Q: The target is a type III secretion system protein from Klebsiella: MNTLQVPVINNSAAAPESSTVVNYFQDNSLLISKLSQSLKSNYLQDVDKRDVFDKDSEAYQVYGALTKLEQMASMNDVYRKENNIAGLQEINKLLKTIPSLA

The starting nanobody, numbered sequentially along its chain, is: QVQLQESGGGLVQAGGSLRLSCAAAGRSVRIYVVGWFRQAPGKEREFVGTMLWDDGSTYYADSVKGRFIISRDNAKNTVYLQMNSLKPEDTAVYYCAALASSYPNNEPKLYWGQGTQVTVSS

The predicted pose of the binder on its target:
């Protein structure tokens, strides 16, 4: 089952960017950056890159997590540009369910 | 879904060179890591080398280091294995593998190609 489900919410309002949109976007961006840096600093340099193709390995888990964070960053940008508050809120909720790696 | 297709295998004399290709096909494919493996008859599959897609950094098995080079063409979602100074012990079926995702299921998954035969004659 895909544990990262980026919401597809068609709520394309033409309203100006609100402080709520900016705040969720910035909070999401900060969380993504902190989690990505933690994975890179604490784990990526220590894993055996030969093991990335073994689903049971730490290397697979680290690269899997990094790719999911990258996908969320991409959708964060999209939802910000669309003023899609619900999409931003869903990303925020998903990010807060990811355990700390630090 | 991602489909990996190897090509470029064949018969080559010892000391020769060969370049394998691995093309990733699918809807909006995103590649994160690629790798090459090989399997000789009656032996277990063996790691050859890997490349991280974001910065292009590579890592190789000791048995091929300095002789094999992984490269890529980002525009074609294609990775290559340049094999130089080939030896009879390099004879195997060569497989590419990738950690990748595609539309609509964005979950990163492991994909394997079907393999391409490389035969190095003495």
């Amino acid at each position: 089952m895909n544990t990262l489900q980026v919401p597809v919410i068609n709520n394309s309002a033409a309203a100006p960017e609100s402080s709520t949109v900016v705040n969720y976007f910035q909070d999401n961006s900060l969380l993504i950056s902190k989690l990505s840096q933690s994975l890179k600093s604490n784990y990526l340099q220590d894993v055996d890159k030969r093991d990335v193709f073994d689903k049971d390995s730490e290397a697979y888990q680290v690269y899997g997590a990094l790719t999911k964070l990258e996908q969320m960053a991409s959708m964060n940008d999209v939802y910000r540009k669309e003023n899609n508050i619900a999409g931003l809120q869903e990303i925020n909720k998903l990010l807060k369910t990811i355990p700390s790696l630090a | 879904q991602v489909q990996l297709q190897e090509s470029g295998g064949g018969l080559v004399q010892a000391g020769g060179s060969l370049r394998l290709s691995c093309a990733a096909a699918g809807r909006s494919v995103r590649i994160y890591v690629v790798g090459w493996f090989r399997q000789a008859p009656g032996k277990e599959r063996e790691f050859v080398g890997t490349m991280l897609w974001d910065d292009g950094s590579t890592y190789y098995a000791d048995s091929v280091k300095g002789r094999f080079i992984i490269s890529r063409d980002n525009a074609k979602n294609t990775v290559y294995l340049q094999m130089n100074s080939l030896k009879p012990e390099d004879t195997a079926v060569y497989y590419c593998a990738a950690l990748a995702s595609s539309y609509p299921n964005n979950e990163p998954k492991l994909y394997w190609g079907q393999g391409t035969q490389v035969t190095v004659s003495s």

All structures and binding outcomes here are computed, and none has experimental support.

How does the nanobody variant Val33Ile/Lys109Ser fare?

A: Predicted affinity rises, making it the current lead. In CDR1, Ile33 keeps valine's contacts with target Phe53 and Tyr63 but loses Val52. Position 109 in CDR3 makes no lasting contact either way. Binder Tyr32 trades its hydrogen bond to target Gln71 for packing, while binder Leu99 and Leu110 lose target Tyr63 and Tyr60, respectively. These contacts don't explain the gain, and neither mutation can be credited alone.

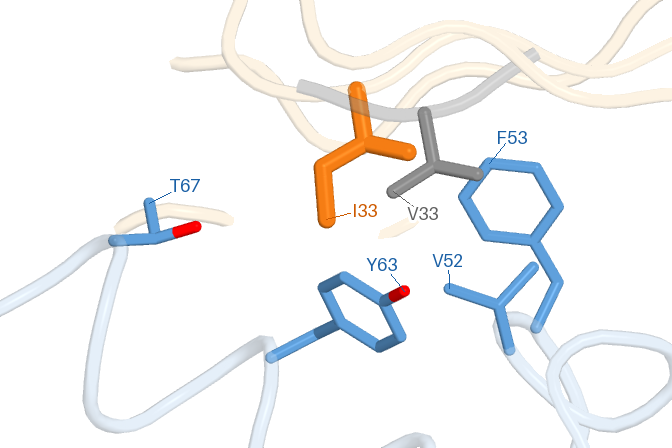
Val33Ile is shown with the old side chain in gray, the new in orange, and target Val52, Phe53, Tyr63 and Thr67 in blue. In every panel, a dashed line is a polar contact in that particular model; only those that persist from model to model count as bonds in the text.

Q: What about Tyr32Leu in CDR1?

A: It is predicted to bind worse, with no reliable placement on the target. The tyrosine lies against target Thr67, Glu70 and Gln71, a polar helical surface that probably suits its broad ring and hydroxyl better than a shorter, purely hydrophobic chain.

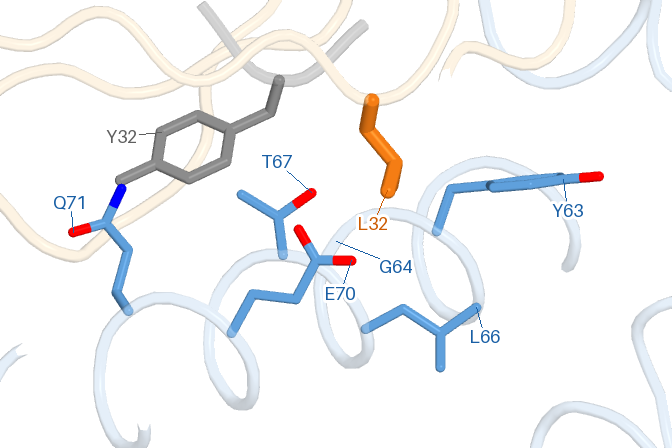
Tyr32Leu is shown with target Tyr63, Thr67, Glu70 and Gln71.

Q: And Gly35Pro/Pro108Phe?

A: The pair scores below the lead, and its binding mode is uncertain. Gly35 in CDR1 grazes target Phe53, while Pro108 in CDR3 rests against target Thr67 and Gln71. Adding a proline could strain the backbone and removing one could loosen the loop, but the effects can't be separated.

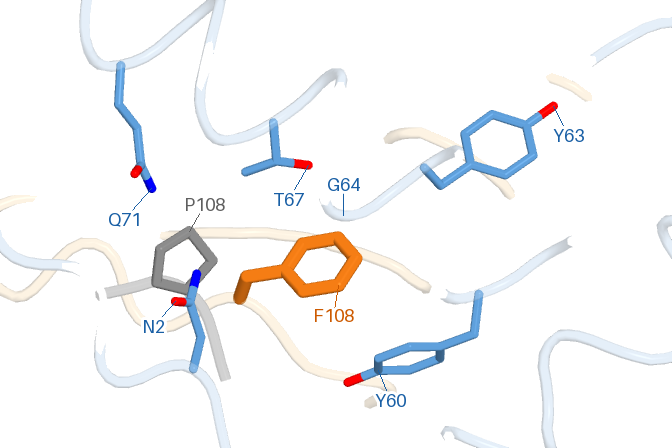
Pro108Phe is shown with target Tyr60, Tyr63, Thr67 and Gln71.

Q: What does Leu52Ile do in CDR2?

A: Predicted affinity is about unchanged, so the lead stays. Both isomers lie against target Tyr63, suggesting that branching matters little here. Binder Leu99 regains target Tyr63, and binder Leu110 picks up target Lys55 and Tyr60, without a clear benefit.

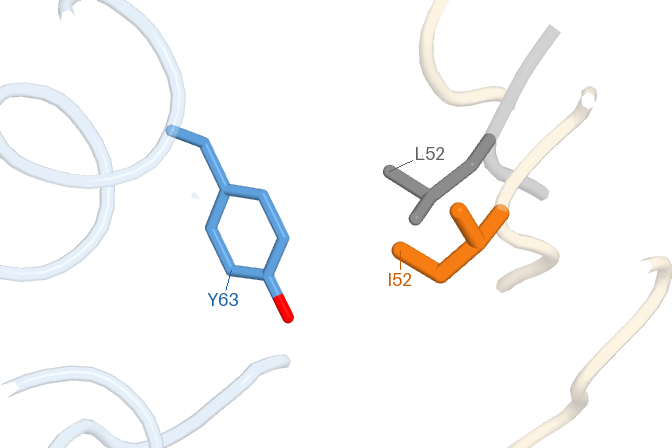
Leu52Ile is shown beside target Tyr63.

Q: How about Arg30Ser/Tyr32Leu, both in CDR1?

A: This variant underperforms heavily in silico and has no dependable pose. Serine cannot replace Arg30's salt bridge to target Glu70. Since Tyr32Leu alone costs less, losing that charge pair probably adds to the damage.

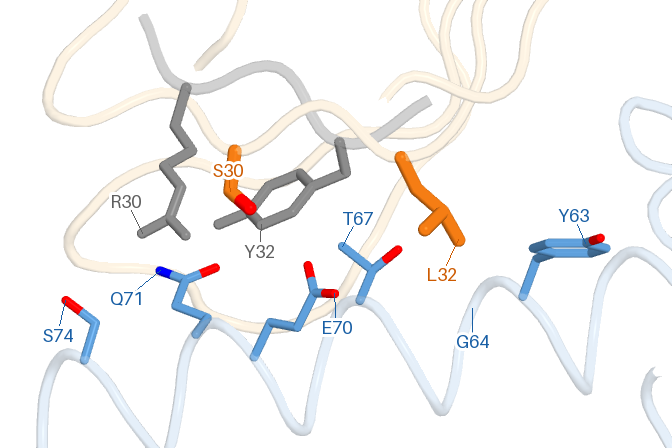
Arg30Ser/Tyr32Leu is shown with target Thr67, Glu70, Gln71 and Ser74.

Q: What happens with Ile33Leu?

A: It scores level with the lead and is not kept. Leucine retains target Phe53 and Tyr63 and adds Val52, so this hydrophobic patch seems to accept either shape.

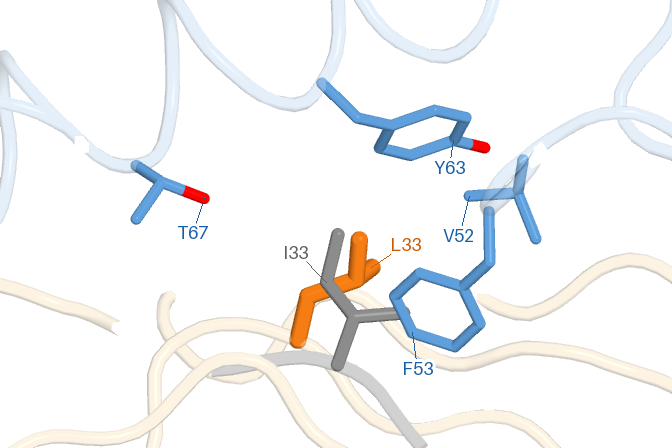
Ile33Leu is shown with target Val52, Phe53, Tyr63 and Thr67.

Q: And Arg30Phe/Val34Ile in CDR1?

A: Predicted affinity falls. Phe30 gives up the salt bridge to target Glu70 and finds no stable partner, while position 34 only brushes target Phe53 before and after. Contacts shift in CDR3, including a hydrogen bond from binder Ser101 to target Gln71. The lost salt bridge is the likelier cause, though it isn't isolated.

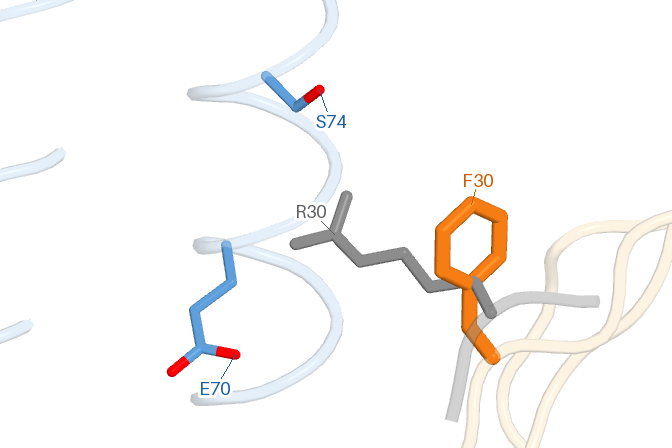
Arg30Phe is shown with target Glu70 and Ser74.

Q: What about Ala97Asn/Leu99Tyr in CDR3?

A: It is computed to be strongly unfavorable, and no convincing complex emerges. In the lead, Ala97 sits against target Phe53 and Leu99 against target Thr67. Both replacements are larger and more polar, so either might disturb the fit.

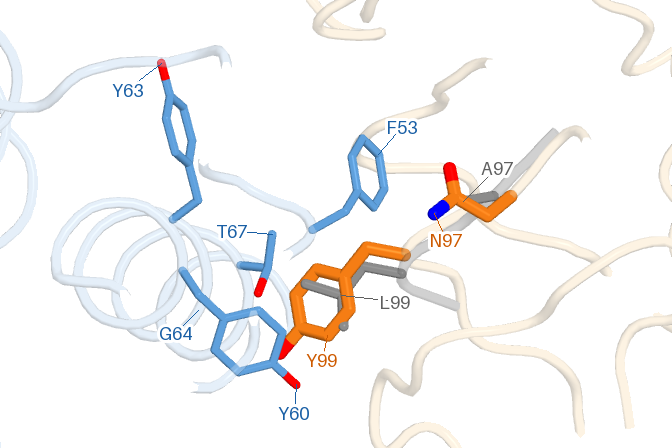
Ala97Asn/Leu99Tyr is shown with target Phe53, Tyr60, Tyr63 and Thr67.

Q: How does Tyr32Glu/Asn106Asp do?

A: It scores far below the lead, without a trustworthy pose. Tyr32's ring is lost from target Thr67, Glu70 and Gln71, and Asn106 in CDR3, which makes a backbone hydrogen bond to target Gln71, is replaced too. Two new negative charges near the helix bearing target Glu70 may be repelled, though their separate shares are unknown.

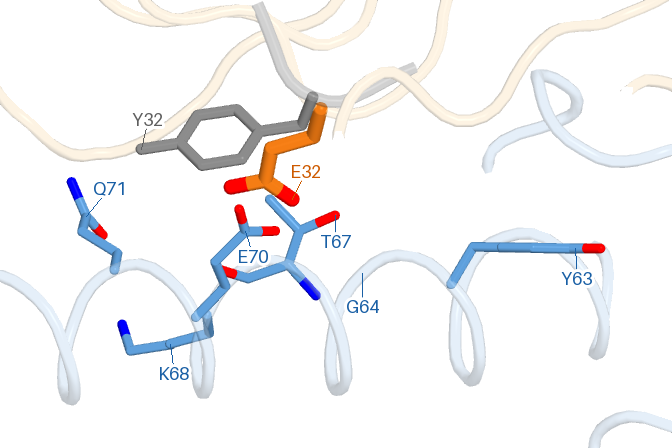
Tyr32Glu, laid onto the lead's pose, is shown with target Thr67, Lys68, Glu70 and Gln71.

Q: And Gly35Asp?

A: Predicted affinity falls sharply, and the model cannot place the binder with confidence. Glycine's slight contact with target Phe53 may reflect a tight space, where aspartate would bury both extra atoms and a charge.

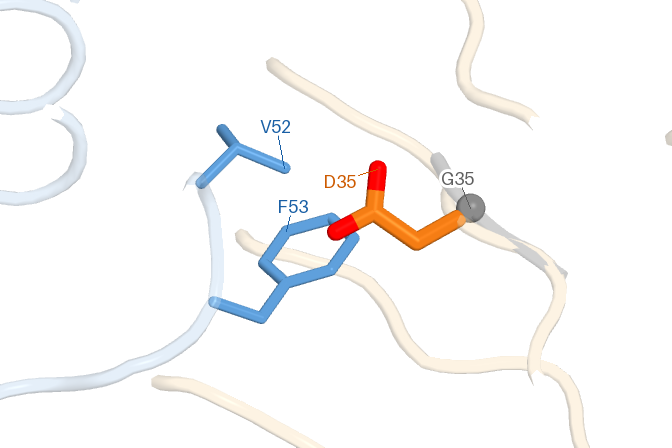
Gly35Asp, laid onto the lead's pose, is shown with target Val52 and Phe53.

Q: What does Leu99Tyr do by itself?

A: It performs much like the lead in silico and is not kept. Tyrosine rests on target Thr67 just as leucine does. That points to Ala97Asn, alone or in combination, as the source of the earlier pair's loss.

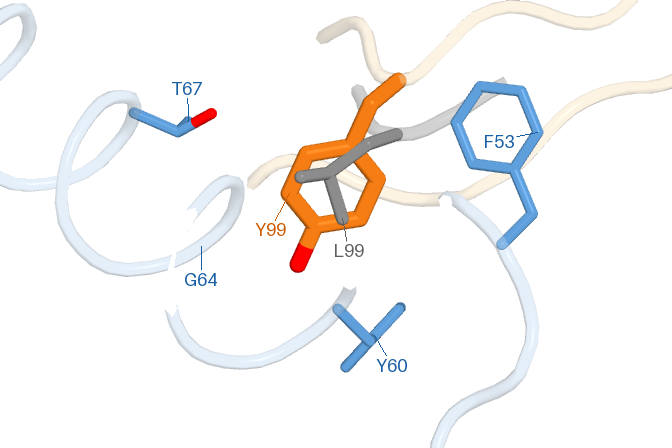
Leu99Tyr is shown with target Phe53, Tyr60, Gly64 and Thr67.

Q: How about Asp54Leu in CDR2?

A: The computed effect is neutral, and the lead stands. Leucine replaces a like-charge encounter with target Glu70 by packing against it, and binder Tyr32 regains its hydrogen bond to target Gln71. The contacts don't explain why this brings no gain.

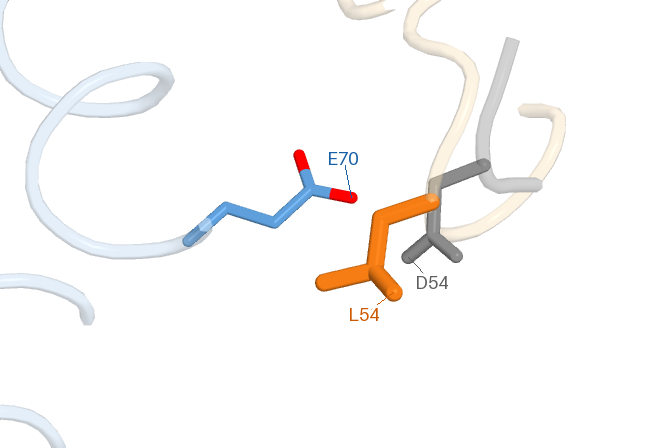
Asp54Leu is shown beside target Glu70.

Q: And Leu52Asp?

A: It is predicted to bind better and becomes the current lead. Where leucine only leans on target Tyr63, aspartate hydrogen-bonds to it. With isoleucine making no difference, this tyrosine seems to prefer a polar partner here. Other contacts move too: binder Tyr59 shifts from target Lys49 to Arg50, binder Leu99 leaves target Thr67, and both it and Leu110 reach target Tyr60. Binder Tyr32 loses target Gln71.

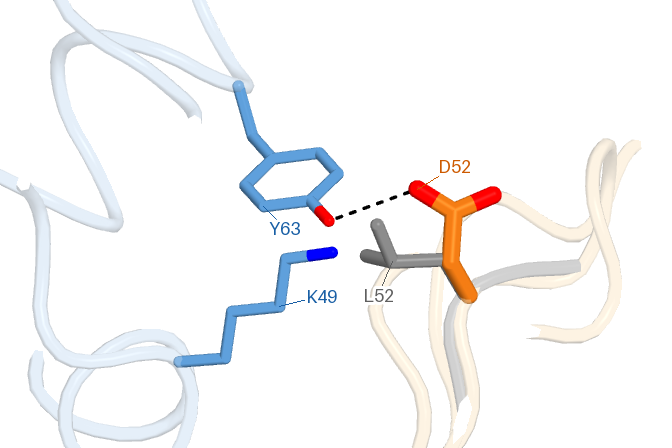
Leu52Asp is shown with target Lys49 and Tyr63, the old binder laid onto the new pose.

Q: What comes of Tyr32Leu/Leu110Phe?

A: It underperforms the new lead by a wide margin in silico, with its pose unresolved. Tyr32 lies on target Thr67, and Leu110 in CDR3 meets target Phe53, Lys55 and Tyr60. A ring at 110 may crowd them, but Tyr32Leu is already unfavorable in an earlier lead, so the blame is unclear.

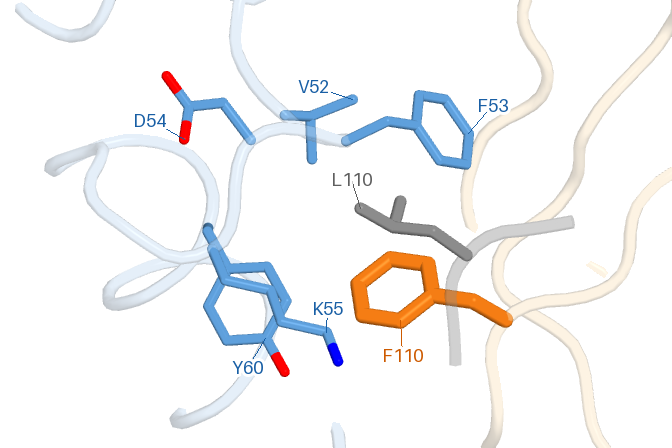
Leu110Phe is shown with target Phe53, Asp54, Lys55 and Tyr60.

Q: What about Ala97Phe?

A: Binding is predicted to be much worse, and no firm pose is found. Alanine's methyl group meets target Phe53. Together with the asparagine variant, this suggests there is little room for anything larger, even a hydrophobic group.

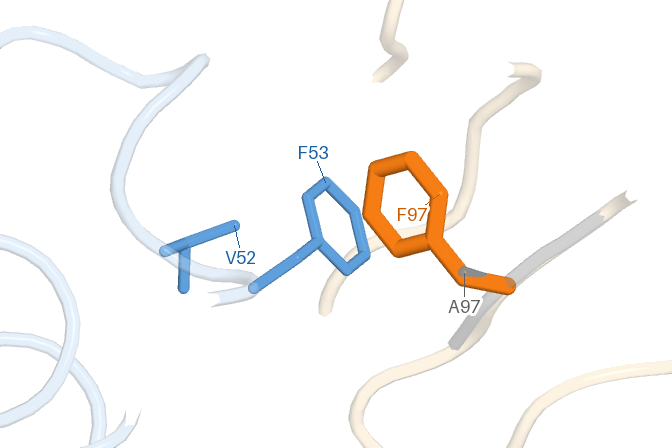
Ala97Phe, laid onto the lead's pose, is shown with target Val52 and Phe53.

Q: And Ile33Arg?

A: It scores below the lead. Isoleucine now touches target Lys49, Val52 and Tyr63, and arginine keeps the last two while exchanging Lys49 for Phe53. Binder Asp52 loses its hydrogen bond to target Tyr63, and binder Tyr59 slips from target Arg50 back to Lys49. A long, charged chain in this hydrophobic patch probably unsettles its neighbors.

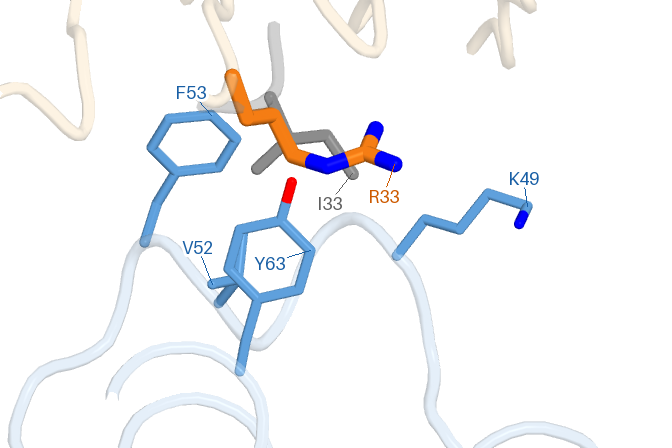
Ile33Arg is shown with target Lys49, Val52, Phe53 and Tyr63.

Q: How does Gly35Ile fare?

A: It is computed to be highly unfavorable, leaving the binding mode undetermined. A hydrophobic chain beside target Phe53 fares as poorly as aspartate, so size, or a backbone that needs glycine, probably matters more than charge.

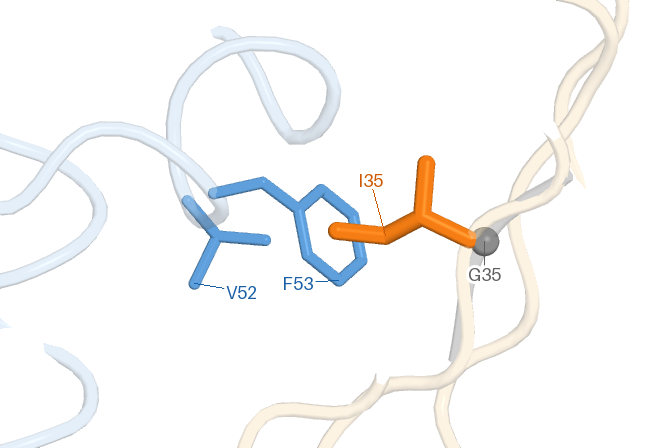
Gly35Ile, laid onto the lead's pose, is shown with target Val52 and Phe53.

Q: What does Leu110Ser do?

A: Predicted affinity rises sharply, and this becomes the current lead. Serine gives up leucine's contacts with target Lys55 and Tyr60, but stays against Phe53 and hydrogen-bonds to its backbone. Binder Leu99 now reaches target Phe53, and binder Pro108 gains a backbone hydrogen bond to target Tyr60. The small polar side chain plausibly lets CDR3 settle closer while satisfying an exposed backbone group in the target's loop.

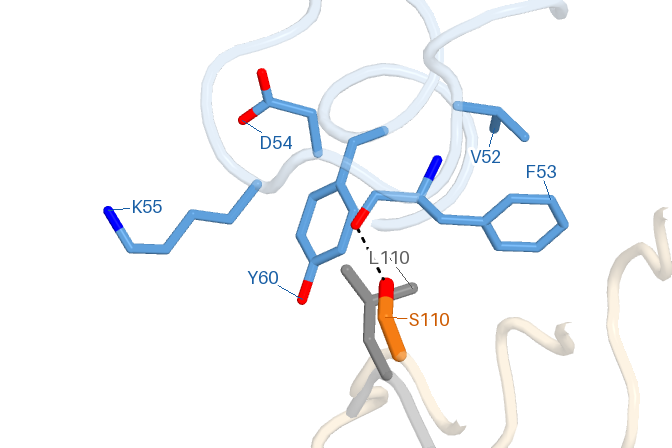
Leu110Ser is shown with target Phe53, Asp54, Lys55 and Tyr60.

Q: And Ser110Asp?

A: It scores far below the lead. Aspartate forms a salt bridge with target Lys55 but loses serine's packing and backbone hydrogen bond at target Phe53. The contacts just gained by binder Leu99 and Pro108 also disappear, although binder Asn106 adds packing against target Gln71. The charge pair apparently cannot make up for the lost fit.

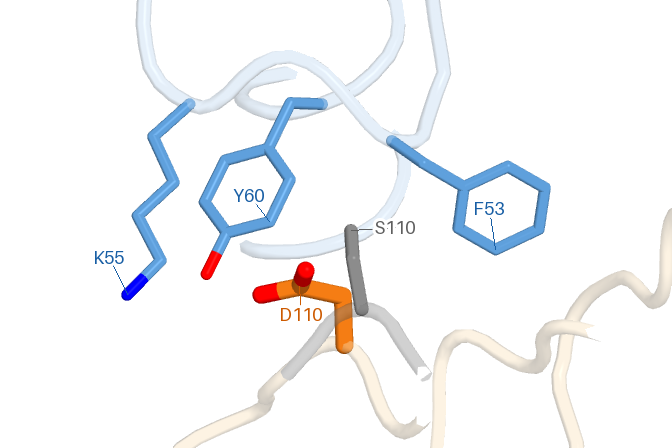
Ser110Asp is shown with target Phe53, Lys55 and Tyr60.

Q: Which design is best overall?

A: The one carrying Val33Ile/Leu52Asp/Lys109Ser/Leu110Ser. It far outperforms the start in silico, though its predicted interface is only moderately confident. Its sequence is: QVQLQESGGGLVQAGGSLRLSCAAAGRSVRIYIVGWFRQAPGKEREFVGTMDWDDGSTYYADSVKGRFIISRDNAKNTVYLQMNSLKPEDTAVYYCAALASSYPNNEPSSYWGQGTQVTVSS

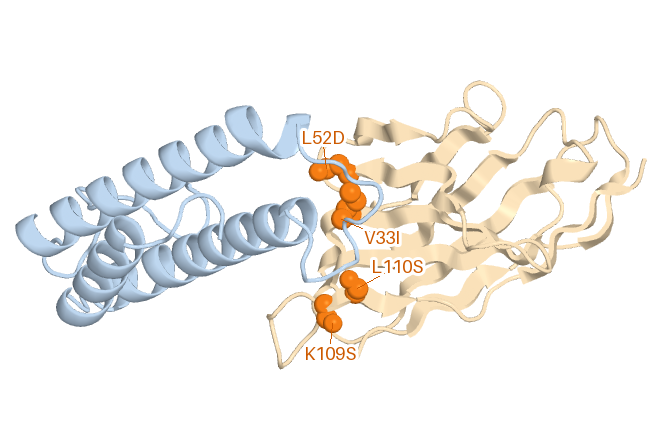
The final complex is shown with the target in pale blue, the binder in pale orange and the mutated side chains as orange spheres.

Q: What does this target want from a binder?

A: The predictions favor a close fit around target Phe53, supplied by binder Phe37, Ala97, Leu99, Ser110 and Trp112. Nearby, binder position 35 does best as glycine, 97 as alanine and 110 as a small, neutral hydrogen-bonding residue, while 99 tolerates leucine or tyrosine.

Target Tyr63 is best served by an aliphatic side chain at binder position 33 and a hydrogen-bond acceptor such as aspartate at 52. Along the same helix, the predictions favor keeping binder Arg30 opposite target Glu70 and binder Tyr32 against target Thr67. Binder Asn106 and Pro108 add backbone hydrogen bonds to target Gln71 and Tyr60, and binder Phe47 and Tyr59 cover target Arg50, though none of these four is tested alone.

The predictions disfavor bulk at binder positions 35 and 97, arginine at 33, removing Tyr32's ring or Arg30's charge, and trading the backbone hydrogen bond at 110 for a salt bridge.